Student: The target is a WYL domain-containing protein from an unclassified Streptomyces, possibly just one domain of it: MIRTLRTARRSLRAALAAGRHMVSAAISAHHRLLVRLLAAADTGAVVRIRYQDQHGTVSVRDISPHTLRPTNAGDITVRAFDWRDGEDTTFRTDRIQLAA

The starting binder is a nanobody, numbered sequentially along its chain: EVQLLESGGGLVQAGDSLRLSCAASGRTSSIYRMGWFRQAPGKEREFVAAIKLRRGRTYYADSVKGRFTISRDNAKNTVYLQMNSLKPEDTAIYYCAADVGNYADGDYYEELYDYWGQGTQVTVSS

Predicted structure:
């Protein structure tokens, strides 16, 4: 867990530094999402997201991010207060799209 | 740390009912969701049912919808699985599981549950 978190932080820092030199549209969109979520965690901002679950169902959530963490499988998750359900929830960032 | 203890398994005949219980102890305030999985001999463990403890939202595998009911007693930190109209195909070891991560899509995937009981055998004879 702790080593995985430090690896994820180094990866996120590298992504932020490289975000100005984007490689592809899909990688760029994910990196911009991670930057947005990290900034929101720092400032306390609320982020509106579209979340697609494993069944393909899309929901819109307003979330207040707390932390980003890697999983054991290498995915990046965000722990956030989910204003829809009134509880802290863990979201896979690969299933998030920013919403208007 | 959370510990889970299943009870209520046994040998019954097709058409019978059985109620399983799962008592949680330890840091129970950290649990968002509890669920039941089952594993028949020679098969992969499969999802049966889950309940979110705060609001009581329930989820069921298609194979048990209408026959099984999951419920909770938060005062006792216990969940129940009422199994009606049992079939021989329901024969399995039934495992209780607890989720403290509250993953948005964690209802069905055993990998997202953090704590597991040792299981209780349910055998349904024809």
């Amino acid at each position: 867990m702790i080593r995985t978190l430090r690896t994820a932080r180094r990866s996120l820092r590298a992504a932020l530094a490289a975000g100005r030199h984007m490689v592809s549209a899909a990688i760029s969109a994910h990196h911009r999402l991670l930057v947005r979520l990290l900034a929101a965690a720092d400032t306390g901002a609320v982020v509106r997201i579209r979340y697609q679950d494993q069944h393909g169902t899309v929901s819109v959530r307003d979330i207040s991010p707390h932390t980003l963490r890697p999983t054991n499988a290498g995915d990046i998750t965000v722990r956030a207060f989910d204003w829809r359900d009134g509880e802290d929830t863990t979201f896979r960032t690969d299933r998030i799209q920013l919403a208007a | 740390e959370v510990q889970l203890l299943e009870s209520g398994g046994g040998l019954v005949q097709a058409g019978d009912s059985l109620r399983l219980s799962c008592a949680a102890s330890g840091r129970t305030s950290s649990i968002y969701r509890m669920g039941w999985f089952r594993q028949a001999p020679g098969k992969e463990r499969e999802f049966v049912a889950a309940i979110k403890l705060r609001r009581g939202r329930t989820y069921y595998a298609d194979s048990v919808k209408g026959r099984f009911t999951i419920s909770r007693d938060n005062a006792k930190n216990t969940v129940y699985l009422q199994m009606n109209s049992l079939k021989p195909e329901d024969t399995a070891i039934y495992y209780c599981a607890a989720d403290v991560g509250n993953y948005a899509d964690g209802d069905y995937y055993e990998e997202l549950y953090d704590y597991w009981g040792q299981g209780t055998q349910v055998t349904v004879s024809s």

How does it sit?

Tutor: Its CDR3 lies along a target strand, making backbone hydrogen bonds with Thr90, and reaches the target's Gln54–His55 loop. From CDR1 and CDR2, Tyr32 hydrogen-bonds to target Arg79 and Lys52 forms a salt bridge with target Glu87. All structures and binding effects here are model predictions, not experimental findings.

Student: In CDR3, Ala104 packs against target Tyr51 and Phe91 and shares a backbone hydrogen bond with Thr90. How does A104T look for binding?

Tutor: Poor; predicted binding deteriorates, and no reliable pose emerges. A branched, polar side chain may fit badly against those aromatic rings.

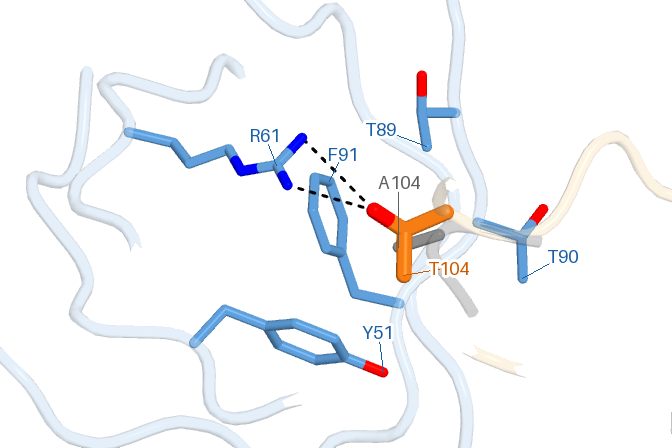
A104T near target Tyr51, Thr90 and Phe91, with the old side chain gray, the new one orange and target residues blue. In every panel, a dashed line is a polar contact in that particular model; a bond that most other predictions lack is treated as absent in the text.

Student: CDR3's Tyr109 rests on target Gln54. Does Y109N undermine what the starting design does well?

Tutor: No, it keeps pace in the predictions. Asparagine only grazes Gln54, while binder Lys52 gains a salt bridge to target Asp85, perhaps offsetting the loss. The starting design remains the current lead.

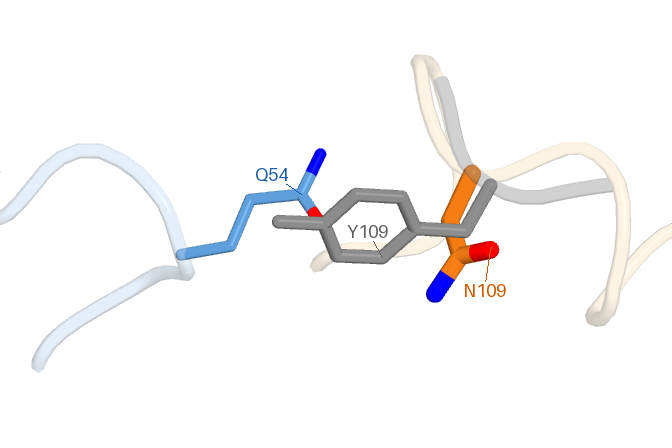
Y109N beside target Gln54.

Student: Ala104 sits against target Tyr51 and Phe91, while CDR3's Leu112 has no steady contact. True or false: A104P+L112D strengthens binding.

Tutor: True, predicted binding improves, and this becomes the current lead. Pro104 gives up the backbone bond to target Thr90 but packs on Tyr51, Thr89 and Phe91; Asp112 brushes target Arg92. Binder Asp107 gains a hydrogen bond to target Tyr51, Tyr108 a backbone bond to Gln54, and Glu111 a salt bridge to Arg92, though Asp105 loses its bridge to Arg95. Proline may stiffen the loop, and aspartate suits a basic neighbor, but neither earns the credit alone.

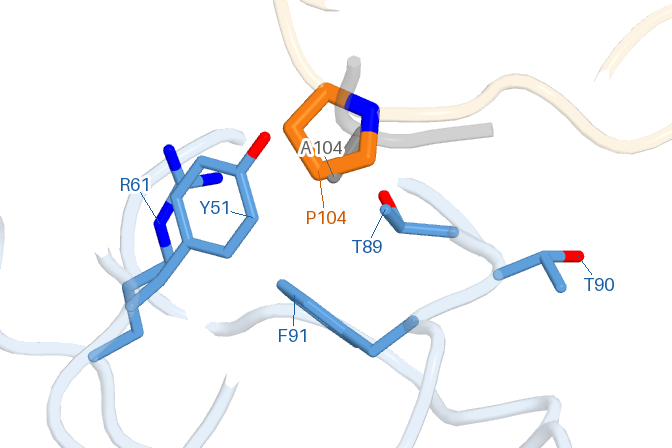
A104P with target Tyr51, Thr89, Thr90 and Phe91.

Student: CDR3's Asn102 hydrogen-bonds to target Glu87 and the backbone of Asp88. How would binding shift with N102S?

Tutor: It would likely weaken sharply, and the model finds no convincing pose. Asparagine's amide both donates and accepts hydrogen bonds; the shorter serine probably cannot span the same partners.

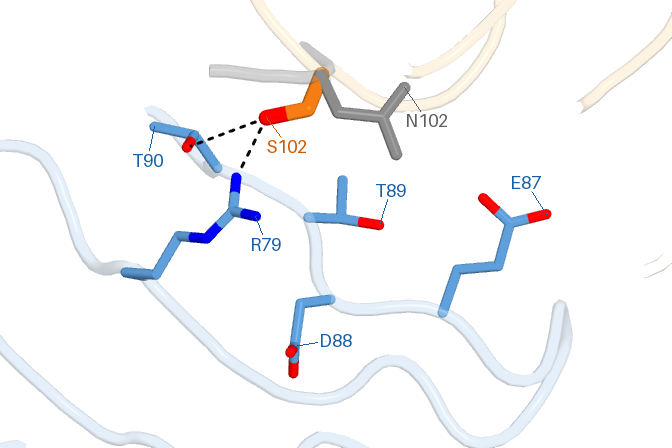
N102S near target Glu87, Asp88 and Thr89.

Student: In the current lead, CDR2's Arg54 forms a salt bridge with target Glu87, and Tyr109 lies against target Gln54. How does R54K+Y109N look?

Tutor: Very poor; predicted binding drops steeply and the pose is uncertain. Y109N was tolerated in the starting design, so suspicion falls on lysine, which keeps the charge but lacks arginine's broad hydrogen-bonding head. The pair cannot prove that.

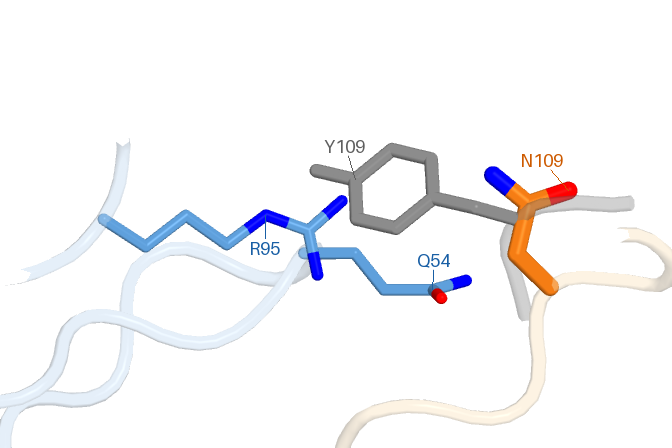
Y109N with target Gln54 and Arg95.

Student: CDR3's Asp105 now only skims target Asp53. Does D105T undermine the current lead?

Tutor: Yes, severely, according to the prediction, with no dependable pose. So light a contact doesn't explain this; aspartate may help shape the loop.

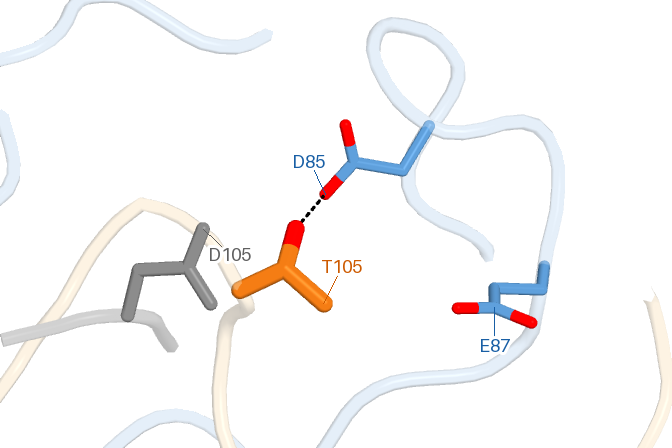
D105T with target Asp85 and Glu87.

Student: CDR3's Asp107 hydrogen-bonds to target Tyr51. True or false: D107G strengthens binding.

Tutor: False; computed binding gets weaker. Glycine makes no lasting contact, and binder Tyr108 loses its backbone bond to target Gln54, although Asp105 settles against Asp53. The carboxylate probably anchors this stretch of loop.

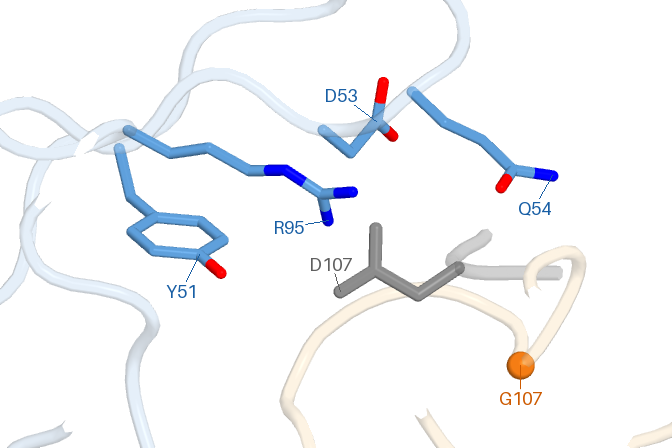
D107G near target Tyr51, Asp53 and Gln54.

Student: CDR3's Val100 grazes target Arg79, and Asn102 bonds to target Glu87 and Asp88. How would binding shift with V100I+N102H?

Tutor: It would likely weaken greatly, with no trustworthy pose. Histidine's ring may not reproduce the amide's bonding geometry, though isoleucine could contribute too.

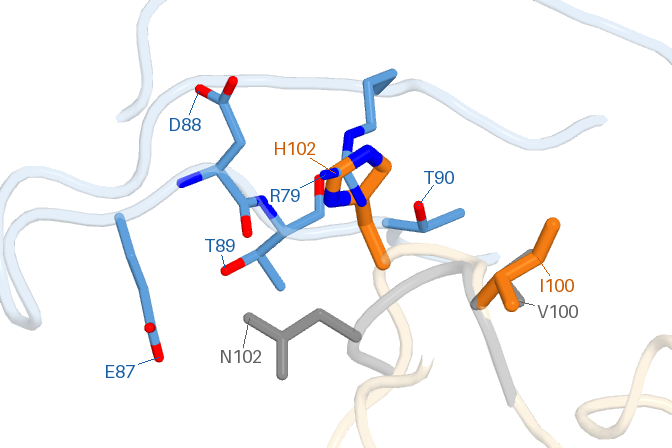
V100I+N102H laid onto the earlier design's pose, near target Arg79, Glu87 and Asp88.

Student: How does N102K+Y109R look, replacing the binder's links to target Glu87 and Asp88 and its ring on Gln54?

Tutor: Very poor; expected binding falls steeply, and the placement is unresolved. Lysine might seem suited to acidic neighbors, but charge probably cannot replace precise hydrogen bonds. Arg109 could also be at fault.

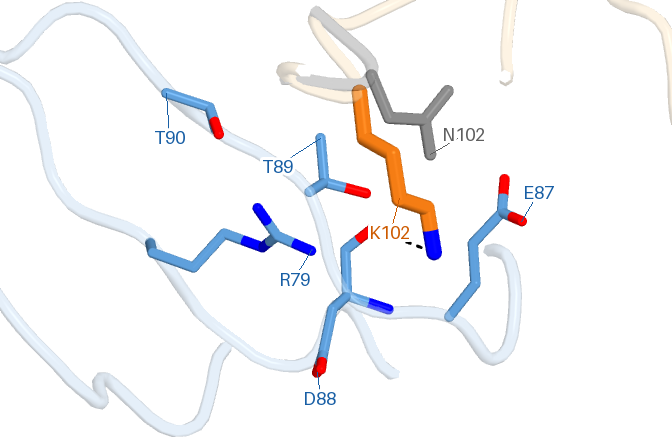
N102K near target Glu87, Asp88 and Thr89.

Student: Asp107 bonds to target Tyr51, while Tyr108 packs on target Gln54 and His55 and bonds to Gln54 through its backbone. Does D107L+Y108V undermine the current lead?

Tutor: Yes, predicted binding is far weaker, without a credible pose. Leucine's side chain cannot hydrogen-bond and valine covers less surface than tyrosine; either could matter.

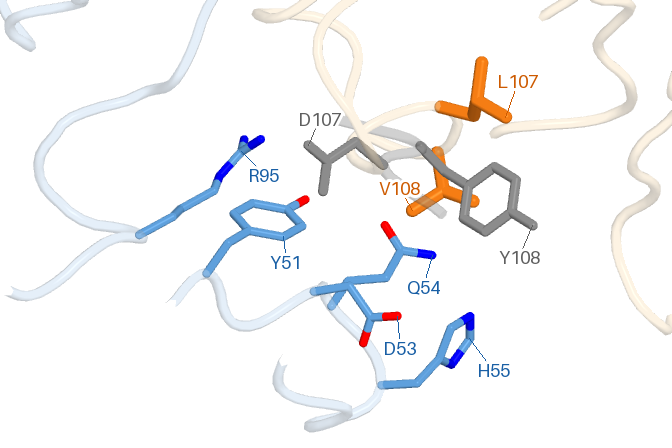
D107L+Y108V laid onto the earlier design's pose, with target Tyr51, Gln54 and His55.

Student: Take Asn102, bonded to target Glu87 and Asp88, and Tyr109, resting on Gln54. True or false: N102S+Y109D strengthens binding.

Tutor: False; modelled binding gets much weaker, and no pose is convincing. N102S does that alone, so we learn only that Asp109 doesn't rescue it.

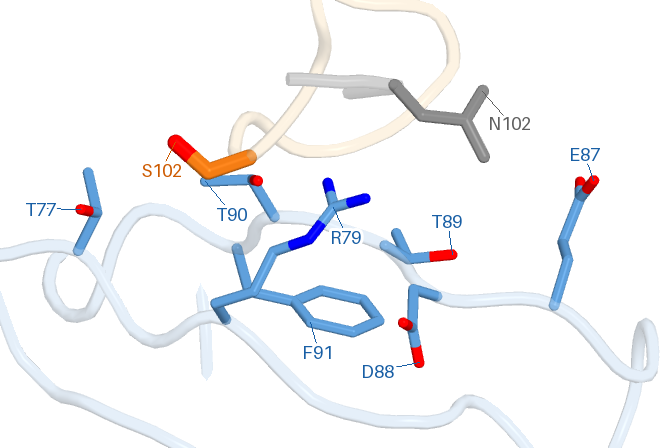
N102S laid onto the earlier design's pose, near target Glu87, Asp88 and Thr89.

Student: Binder Arg54 pairs with target Glu87, and Asp107 with target Tyr51. How would binding shift with R54K+D107Y?

Tutor: It would likely weaken sharply, leaving the pose in doubt. Tyrosine may be too bulky for aspartate's place, but lysine is again a suspect.

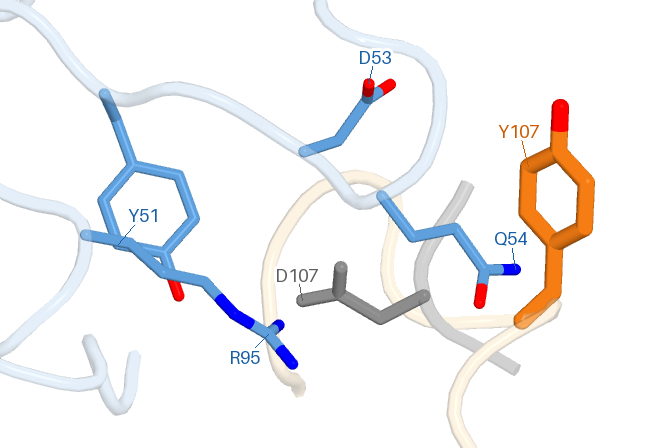
D107Y near target Tyr51, Asp53 and Gln54.

Student: Pro104 nestles against target Tyr51, Thr89 and Phe91, and Asp107 bonds to that same tyrosine. How does P104Y+D107M look?

Tutor: Very poor; computed binding deteriorates badly, with no reliable placement. Tyrosine may crowd a spot that accommodates alanine or proline, while methionine removes the carboxylate. Their effects aren't separable.

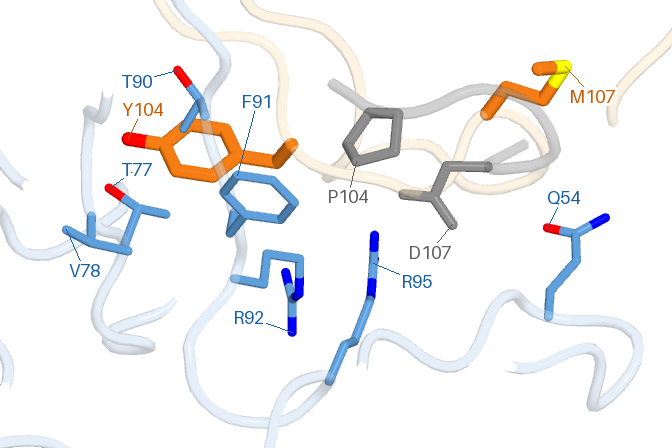
P104Y+D107M laid onto the earlier design's pose, with target Gln54, Thr90 and Phe91.

Student: CDR3's Tyr103 packs on target Thr90, and Tyr109 on target Gln54. Does Y103R+Y109F undermine the current lead?

Tutor: No, it builds on it: predicted binding improves, and this mutant takes over. Phe109 packs on target Gln54, Arg92 and Arg95, and bonds to Gln54 through its backbone. Arg103 still lies on Thr90, despite a like charge nearby in target Arg92. An aromatic ring suits arginine neighbors, so the wider packing may explain the gain, but neither mutation is tested alone.

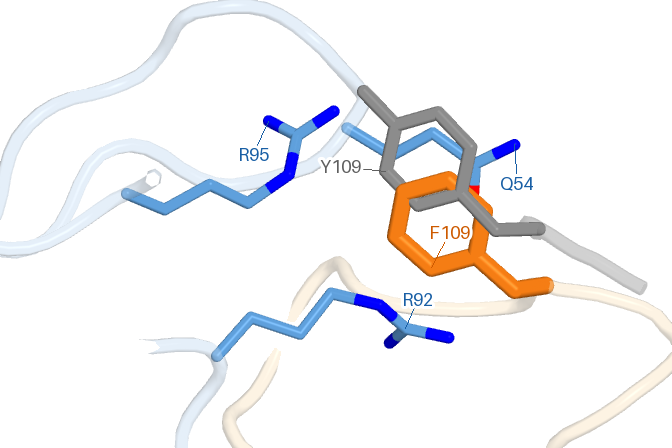
Y109F with target Gln54, Arg92 and Arg95.

Student: CDR2's Tyr59 has no steady target contact. True or false: Y59L strengthens binding.

Tutor: True, modelled binding improves, making this the current lead. Leu59 packs on target His55, and binder Asn102 gains a hydrogen bond to target Thr89, while Tyr108 loses one to His55. The smaller, nonpolar leucine probably fits better against the histidine ring.

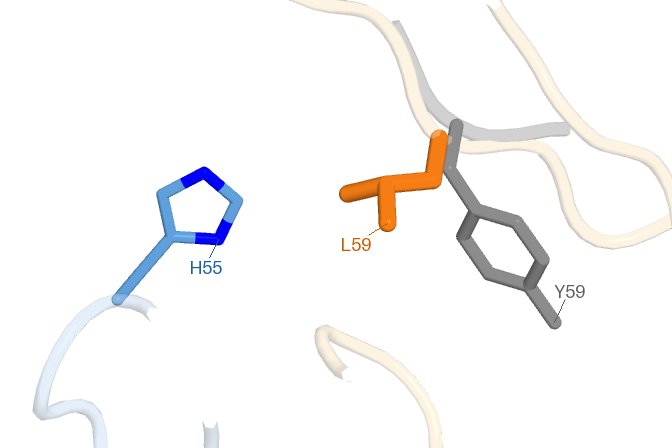
Y59L beside target His55.

Student: CDR3's Gly106 lightly touches target Asp53, Gln54 and His55. How would binding shift with G106Y?

Tutor: It would likely weaken greatly, and no firm pose emerges. There may be no room for a ring, or the loop may need glycine's backbone freedom.

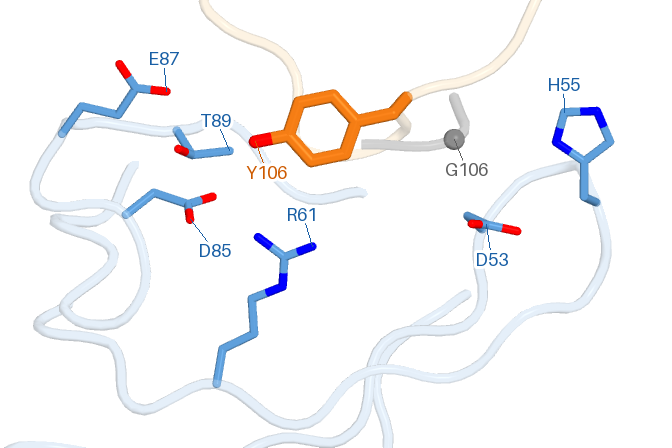
G106Y laid onto the earlier design's pose, near target Asp53, His55 and Arg61.

Student: Asn102 now bonds to target Glu87, Asp88, Thr89 and Thr90, and Phe109 contacts target Gln54, Arg92 and Arg95. How does N102S+F109E look?

Tutor: Very poor; predicted binding falls steeply, with the pose unsettled. Serine's earlier effect could account for that, so glutamate's own effect near the arginines remains unknown.

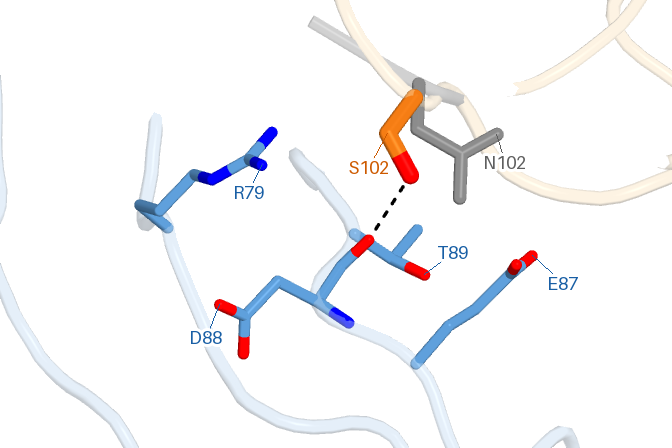
N102S with target Arg79, Glu87, Asp88 and Thr89.

Student: Which design comes out best overall?

Tutor: The one carrying Y59L+Y103R+A104P+Y109F+L112D, predicted to bind far better than the start, with a confidently modelled interface: EVQLLESGGGLVQAGDSLRLSCAASGRTSSIYRMGWFRQAPGKEREFVAAIKLRRGRTLYADSVKGRFTISRDNAKNTVYLQMNSLKPEDTAIYYCAADVGNRPDGDYFEEDYDYWGQGTQVTVSS

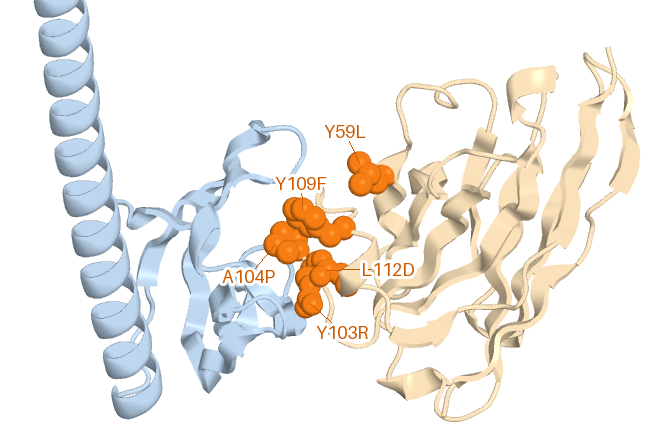
The whole final complex, with the target pale blue, the binder pale orange and side chains that differ from the start as orange spheres.

Student: So what does this target want from a binder?

Tutor: The predictions favor a CDR3 fitted closely to the target's Glu87–Arg92 strand. Binder position 102 wants asparagine's hydrogen bonds, 104 a compact nonpolar residue against target Tyr51 and Phe91, and 107 an aspartate bonding to Tyr51. Leu59 and Tyr108 cover target His55, Phe109 lies against Gln54, Arg92 and Arg95, and the acidic Glu111 and Asp112 pair with Arg92. From CDR2, Lys52 and Arg54 meet target Glu87. Support for Arg54, Arg103, Pro104, Tyr108, Phe109 and Asp112 comes only from combined mutations, so it is less certain.

The predictions disfavor replacing Asn102 or Asp107, putting threonine at 104 or 105, and adding a bulky ring at 106, even though Asp105 and Gly106 make little contact with the target.